The target was NTF2-related export protein, from an arthropod: MSLNPQYEEIGKGFVQQYYAIFDDPVNRENVVHFYSATDSFMTFEGRQIQGAPKILEKVQSLSFQKISIVITTVDSQPTFDGGVLISVLGRLKCDDDPPHSFSQIFLLKPNGGSFLVAHDIFRLNIHNSA

The starting nanobody, numbered sequentially along its chain, was: QVQLQESGGGLVQPGGSLRLSCAASGRTDNTLASSWFRQAPGKEREFVAVAIRRGGRTFYADSVQGRFTVSRDDAKNTVYLQMNSLKPEDTAVYYCAIFIARDDGGFSLYWGQGTQVTVSA

Structure prediction before any mutation:
Amino acid sequence: MSLNPQYEEIGKGFVQQYYAIFDDPVNRENVVHFYSATDSFMTFEGRQIQGAPKILEKVQSLSFQKISIVITTVDSQPTFDGGVLISVLGRLKCDDDPPHSFSQIFLLKPNGGSFLVAHDIFRLNIHNSA
Amino acid sequence: QVQLQESGGGLVQPGGSLRLSCAASGRTDNTLASSWFRQAPGKEREFVAVAIRRGGRTFYADSVQGRFTVSRDDAKNTVYLQMNSLKPEDTAVYYCAIFIARDDGGFSLYWGQGTQVTVSA
């Protein structure tokens, strides 16, 4: 077990690239290249999706004409297996809708000298306080 | 393996220009994006610019928008950062980074070693 000493740079680099690709409607579907067919789980607003093909279907179902994403905070932690846990806070605006705050968690798993997104949890920051 | 080498840094007066280069060697066929980051003394590394391989789209940090231009020369396997109207606040080590998709899913992130840019009178 070893911690990756470059976790902060990897986290910042990944987040910037992920959202730069996602924010561009021509390139949005290319985020699928961050995932694997067998080792990637996405939970999107509580619904669990497994594997790059189904994750691609989910991304395709979100085909907005425009989306604007502003990242406000990125926190990264190294994992004991050489990966990176990433917490993202930001705001997104879809088409002419009001902007919403969101949270997204990525777990980057080491994969033969590279990474894949093993876990991806996305939530709009809407709270039920009762 | 992929290796990145930045060049083109140096000392320049405010208002001046520099062009940084990042030459890549190794297998870069599946590059998704090429980007520039910078790190000033005592600060965290921050995003500067990115060129998305497919479609040719570029994005910039607000602090450099309109002054910096990122571009690619695929024949030379090189990404550039043209920096105009430089300010003392642009003083930093500039790093290039590339994201390469793997055929079996996942990605590799490669960083260069950095090139120093100093903007002072």

Every structure and every effect on binding described here came from computation, not from measurement.

The first trial made two CDR3 replacements in the starting design, F99D and L109I, and predicted affinity fell. F99 had rested against the target's G13, F14 and Q17, whereas aspartate reached Q17 and F34. At binder position 109, isoleucine traded the target's I10 for F14. Either change could have disturbed the packing along this helix, and the starting design remained the template.

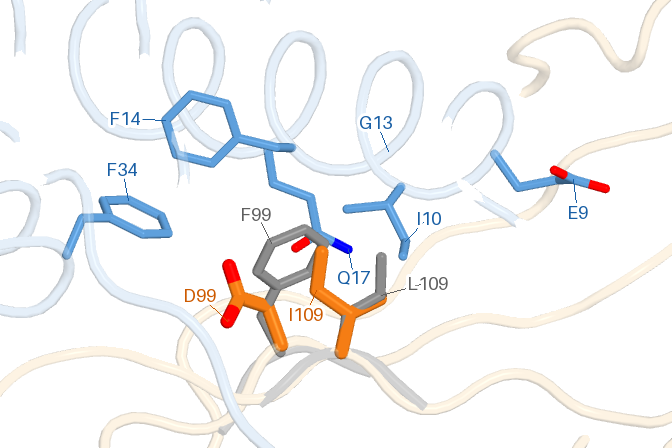
F99D and L109I near target I10, G13, F14, Q17 and F34, with old side chains in gray, new ones in orange and target residues in blue. Each close-up shows one of several predicted models, with close polar atoms joined by dashes; the discussion ignores those that don't recur across predictions.

Trial 2 combined L32N in CDR1 with R102L in CDR3 and was predicted to weaken binding. L32 had nestled against the target's I21, H33 and F34, but asparagine found no lasting contact. R102 had hydrogen-bonded to target S114, which leucine only grazed. Placing a polar amide beside a largely hydrophobic patch was a plausible cost, although the replacements were not tested separately. Neither was kept.

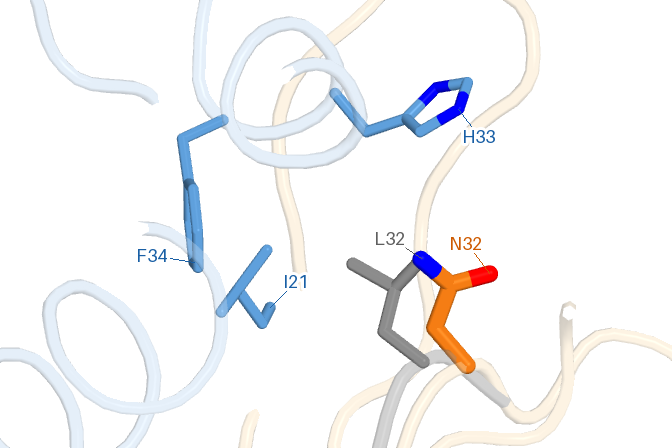
L32N beside target I21, H33 and F34.

In trial 3, I52R in CDR2 and G105D in CDR3 were expected to reduce affinity sharply. I52 had packed against target A20, I21 and N27. Arginine gained a salt bridge to D24 and a hydrogen bond to the A20 backbone, but left I21 and N27. The new aspartate reached target S36 and the backbone of A37. Meanwhile, binder L32 lost target F34, and binder R45 and R54 lost backbone hydrogen bonds. The added polar contacts apparently could not repay this wider disruption, and the pair was dropped.

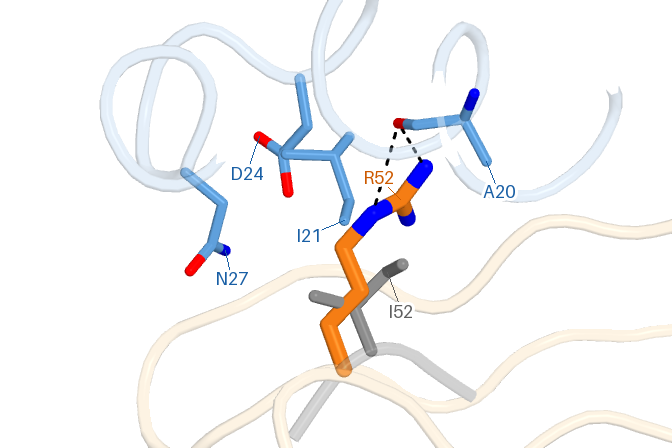
I52R with target A20, I21, D24 and N27.

Trial 4 introduced R102I and S108H, both in CDR3, and predicted affinity rose. Isoleucine gave up the arginine's hydrogen bond to target S114. At binder position 108, serine had only brushed S114, while the longer histidine lay against it and hydrogen-bonded to the backbone of target G113. Histidine was the likelier source of the gain, since it made the new contacts, though this was an inference from a paired change. Both replacements entered the template.

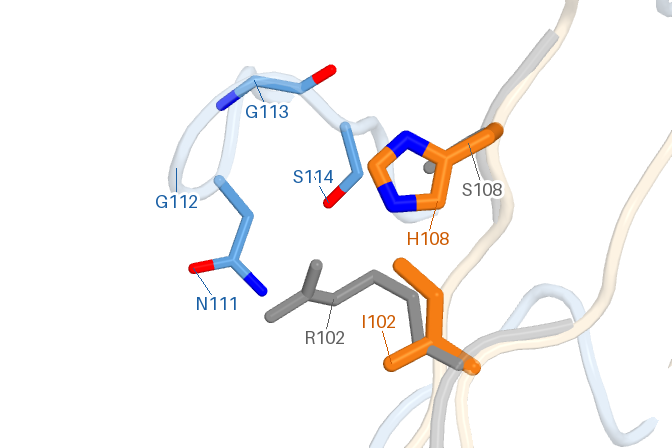
S108H and R102I near target N111, G112, G113 and S114.

Trial 5 paired S35G in CDR1 with F107I in CDR3, and was predicted to weaken binding greatly. Glycine removed the serine's hydrogen bond to target Q17. F107 had occupied a hydrophobic pocket formed by the target's F14, F34, L108 and F115. Isoleucine preserved the backbone-to-backbone hydrogen bond with F115, but its side chain reached only F34. An underfilled pocket probably mattered, and the missing serine may have added to the loss. The template stayed as it was.

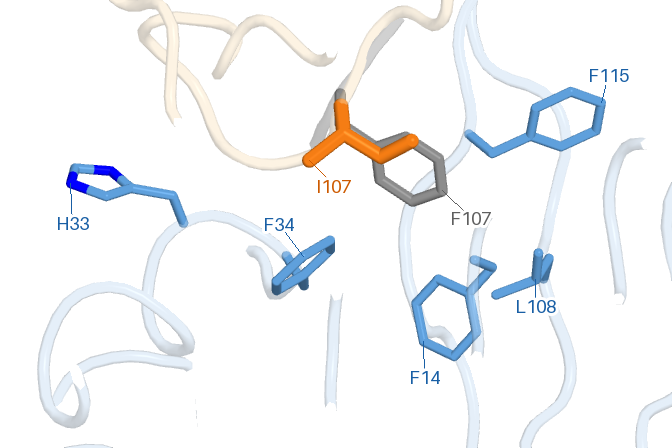
F107I among target F14, H33, F34, L108 and F115.

Trial 6 tested F99D alone, and predicted affinity was essentially unchanged. Aspartate lost the ring's contacts with target G13 and F14, kept Q17 and F34, and added a backbone hydrogen bond with Q17. Binder A33 and S35 also settled against Q17, perhaps compensating. The aromatic ring thus seemed dispensable. This cast suspicion on L109I in the first trial, although the template had changed in between. F99D was not adopted.

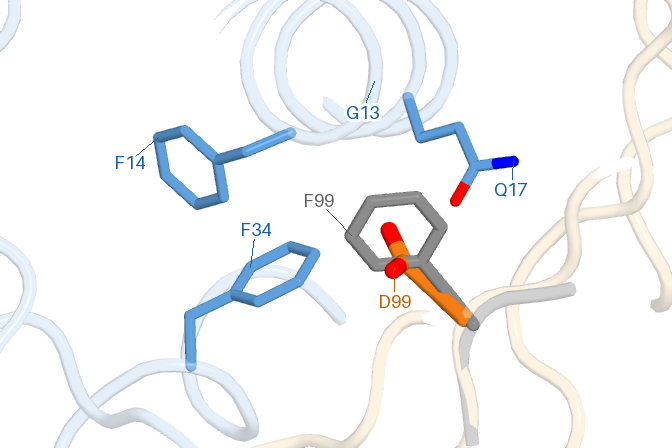
F99D with target G13, F14, Q17 and F34.

The CDR2 replacement R57K, in trial 7, was expected to leave affinity about the same. Arginine had both lain against target D24 and formed a salt bridge with it, and lysine retained only the packing. That salt bridge therefore appeared to be worth little, as is common for charge pairs exposed to water. The template kept its arginine.

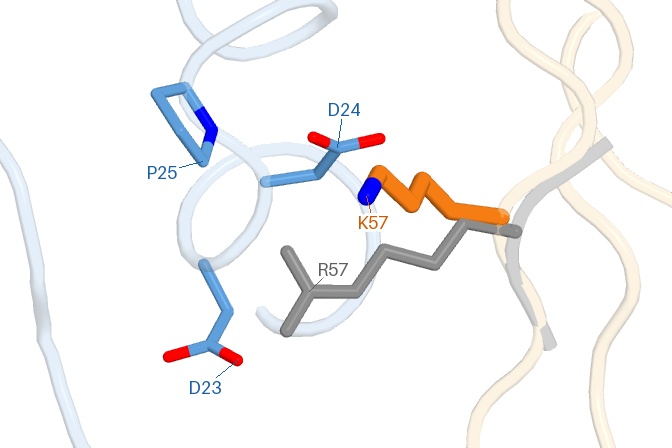
R57K next to target D23, D24 and P25.

With F107L in trial 8, predicted affinity fell steeply. The phenylalanine's contacts with target F14, F34, L108 and F115 had no counterpart to inspect, because the variant could not be placed reliably on the target. As a lone replacement, it showed how heavily the modelled interface depended on this residue. Together with the isoleucine variant, it suggested that the pocket needed the size and flat shape of the ring as well as its hydrophobicity. F107 stayed.

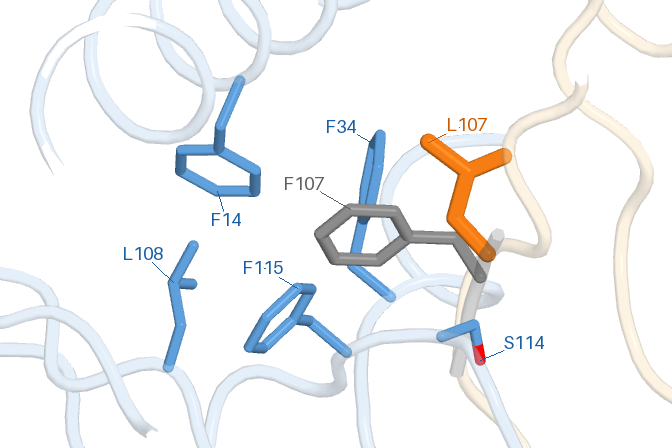
F107L with target F14, F34, L108, S114 and F115.

Trial 9 repeated R57K alongside G106L in CDR3, with no appreciable change in predicted affinity. Lysine still touched target D24 and now formed a salt bridge with D23. G106 had made a backbone-to-backbone hydrogen bond with target H33, which leucine exchanged for side-chain contact with N111 and L116. Binder D104 gained a hydrogen bond to target S36, while binder H108 came away from S114. The loop seemed able to trade contacts at little net cost, and the template was retained.

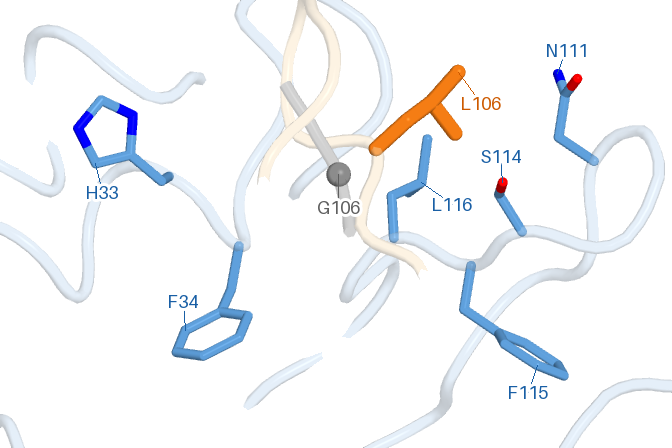
G106L near target H33, F34, N111, S114, F115 and L116.

Trial 10 made two CDR2 replacements, I52L and R57Y, which were expected to enhance affinity substantially. Isoleucine had touched target A20 and N27 in this template, and leucine added I21. Tyrosine surrendered the salt bridge to target D24 but lay across both D24 and A20. Better nonpolar coverage of the A20 and I21 surface was a reasonable explanation, with leucine's different branching perhaps improving the fit. This trial could not divide the credit, and both replacements were carried forward.

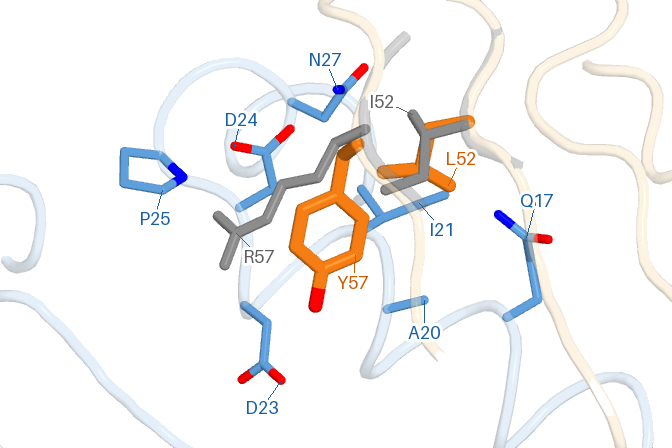
I52L and R57Y with target A20, I21, D23, D24 and N27.

In trial 11, the CDR3 replacements F99S and G105L left predicted affinity about level. Serine replaced the ring's packing on target G13, F14 and Q17 with hydrogen bonding to Q17, and binder A33 and A97 also engaged that glutamine. Leucine at binder position 105 only skimmed target N111, F115 and L116, while the adjacent binder G106 lost its bond to target H33. As with aspartate, polar contact around Q17 may have offset the lost ring. Neither replacement was retained.

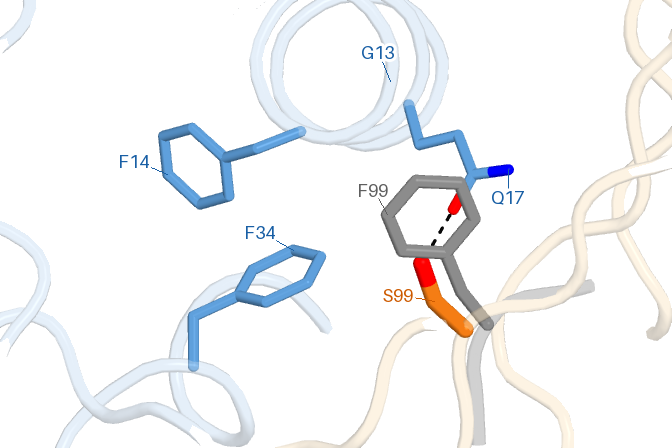
F99S with target G13, F14, Q17 and F34.

Trial 12 tried A101I in CDR3, which was predicted neither to strengthen nor to weaken binding noticeably. Both alanine and isoleucine rested on target H33, so the extra bulk found no new partner. Elsewhere, binder L32 lost target H33 and binder L52 lost target A20. The site seemed to accommodate a larger side chain without rewarding it, and alanine remained.

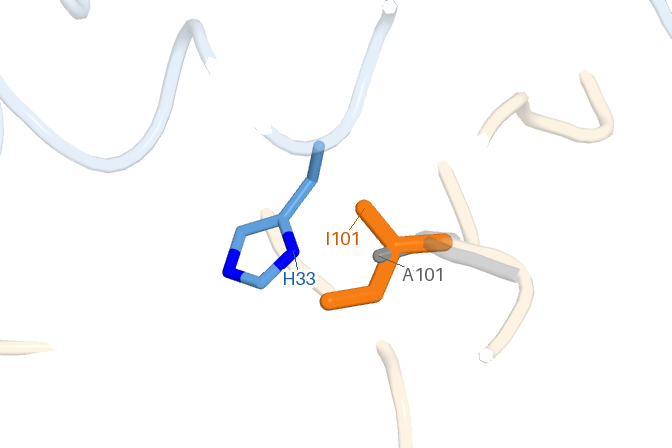
A101I against target H33.

Trial 13 combined the reversion Y57R with D103E in CDR3, and predicted affinity held roughly steady. Arginine gave up the tyrosine's contact with target A20, restored the D24 salt bridge and touched V26. Neither acidic residue at binder position 103 engaged the target consistently. Unless D103E masked a loss, tyrosine was not essential, which pointed to I52L as the main contributor in trial 10. The template was unchanged.

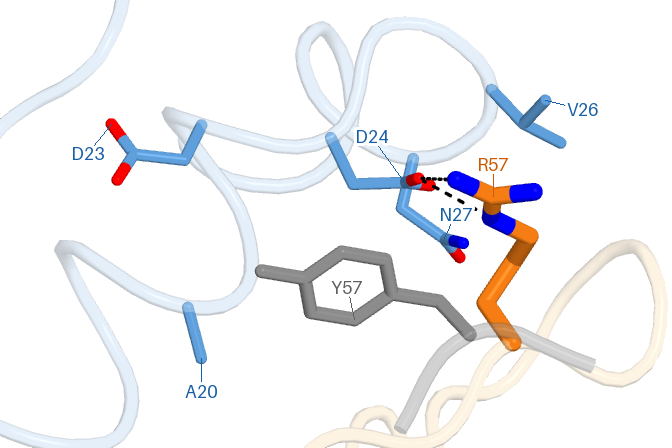
Y57R near target A20, D23, D24, V26 and N27.

L52K in CDR2 and G106L in CDR3, in trial 14, were predicted to weaken binding severely. Lysine kept the leucine's contacts with target A20, I21 and N27 and added a hydrogen bond to the A20 backbone. Leucine at binder position 106 again exchanged the bond to target H33 for N111 and L116. The contacts alone did not explain so large a loss. Because G106L had been tolerated earlier, lysine was the stronger suspect: like arginine in trial 3, it may have paid heavily for partly burying a charge. Both were discarded.

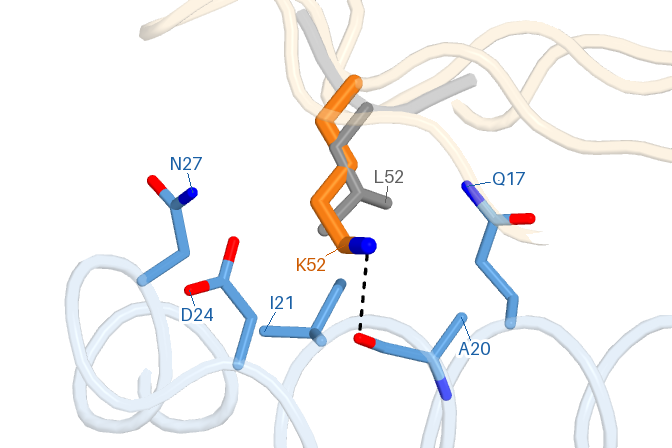
L52K with target Q17, A20, I21, D24 and N27.

Trial 15 made the single CDR3 replacement F99I, and predicted affinity rose. Isoleucine kept target F14 and Q17, left G13 and reached F34. Binder A33 and S35 closed in on Q17, and binder V50 met target A20. Aspartate and serine had also let neighbors approach Q17, but both had lost F14. Isoleucine may have offered that same room while preserving hydrophobic contact, and it joined the template.

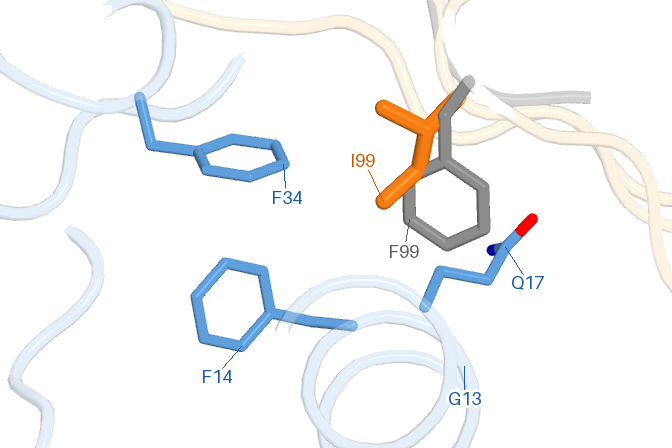
F99I with target G13, F14, Q17 and F34.

In trial 16, A33E in CDR1 was expected to reduce affinity markedly. Alanine had sat against target Q17, and glutamate extended to I21 as well. However, binder L32 lost target N30, and binder S35 lost its packing on Q17. The likely problem was a larger, charged side chain in a tight space with no positive partner. Alanine was kept.

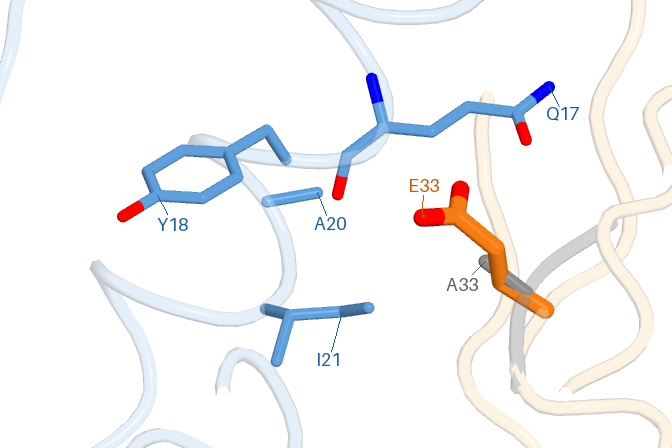
A33E beside target Q17, Y18, A20 and I21.

Trial 17 brought together A97L and F107H in CDR3, and predicted affinity fell a long way. A97 had made only glancing contact with target Q17, while F107 had filled the pocket lined by target F14, F34, L108 and F115. No dependable bound structure emerged for the variant. A smaller, more polar ring would be a poor match for that pocket, consistent with the other F107 replacements, but A97L could also have contributed. Neither was adopted.

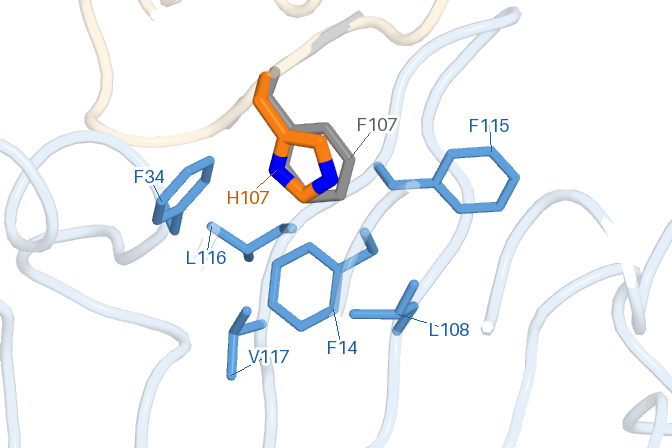
F107H laid onto the template's pose, with target F14, F34, L108, F115, L116 and V117.

The best design overall came from trial 15 and carried I52L, R57Y, F99I, R102I and S108H. Its modelled interface was confident, and it was predicted to bind far more strongly than the starting nanobody. Its sequence was: QVQLQESGGGLVQPGGSLRLSCAASGRTDNTLASSWFRQAPGKEREFVAVALRRGGYTFYADSVQGRFTVSRDDAKNTVYLQMNSLKPEDTAVYYCAIIIAIDDGGFHLYWGQGTQVTVSA

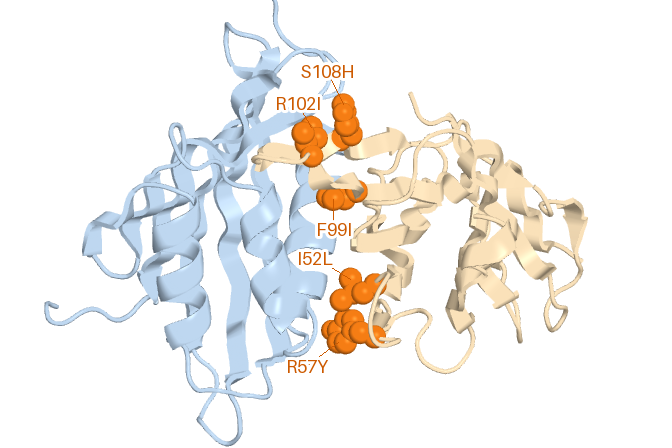
The final complex, with the target in pale blue, the binder in pale orange and the side chains that differed from the start as orange spheres.

Above all, the predictions favored phenylalanine at binder position 107, filling the target's F14, F34, L108 and F115 pocket and pairing its backbone with F115. They also favored aliphatic side chains on the neighboring hydrophobic surfaces: binder L32 against target I21, H33 and F34, binder L52 against A20 and I21, and binder I99 against F14 and F34. Around target Q17, the preferred binder residues were a small A33 and a hydrogen-bonding S35, while binder H108 offered a useful polar contact to target G113. The evidence for L32, S35 and H108 came only from paired replacements. Binder framework residues F37, E44, R45, F47 and W111 lined the target helix from E9 to Q16 but were never varied.

Binder positions 57, 101, 103 and 106 appeared more permissive, and a salt bridge to target D24 brought no evident advantage. The predictions argued against smaller or more polar residues at binder position 107, positive charge at 52 and a bulky acid at 33. Added hydrogen bonds and salt bridges were not expected to make up for disturbing these close-fitting sites.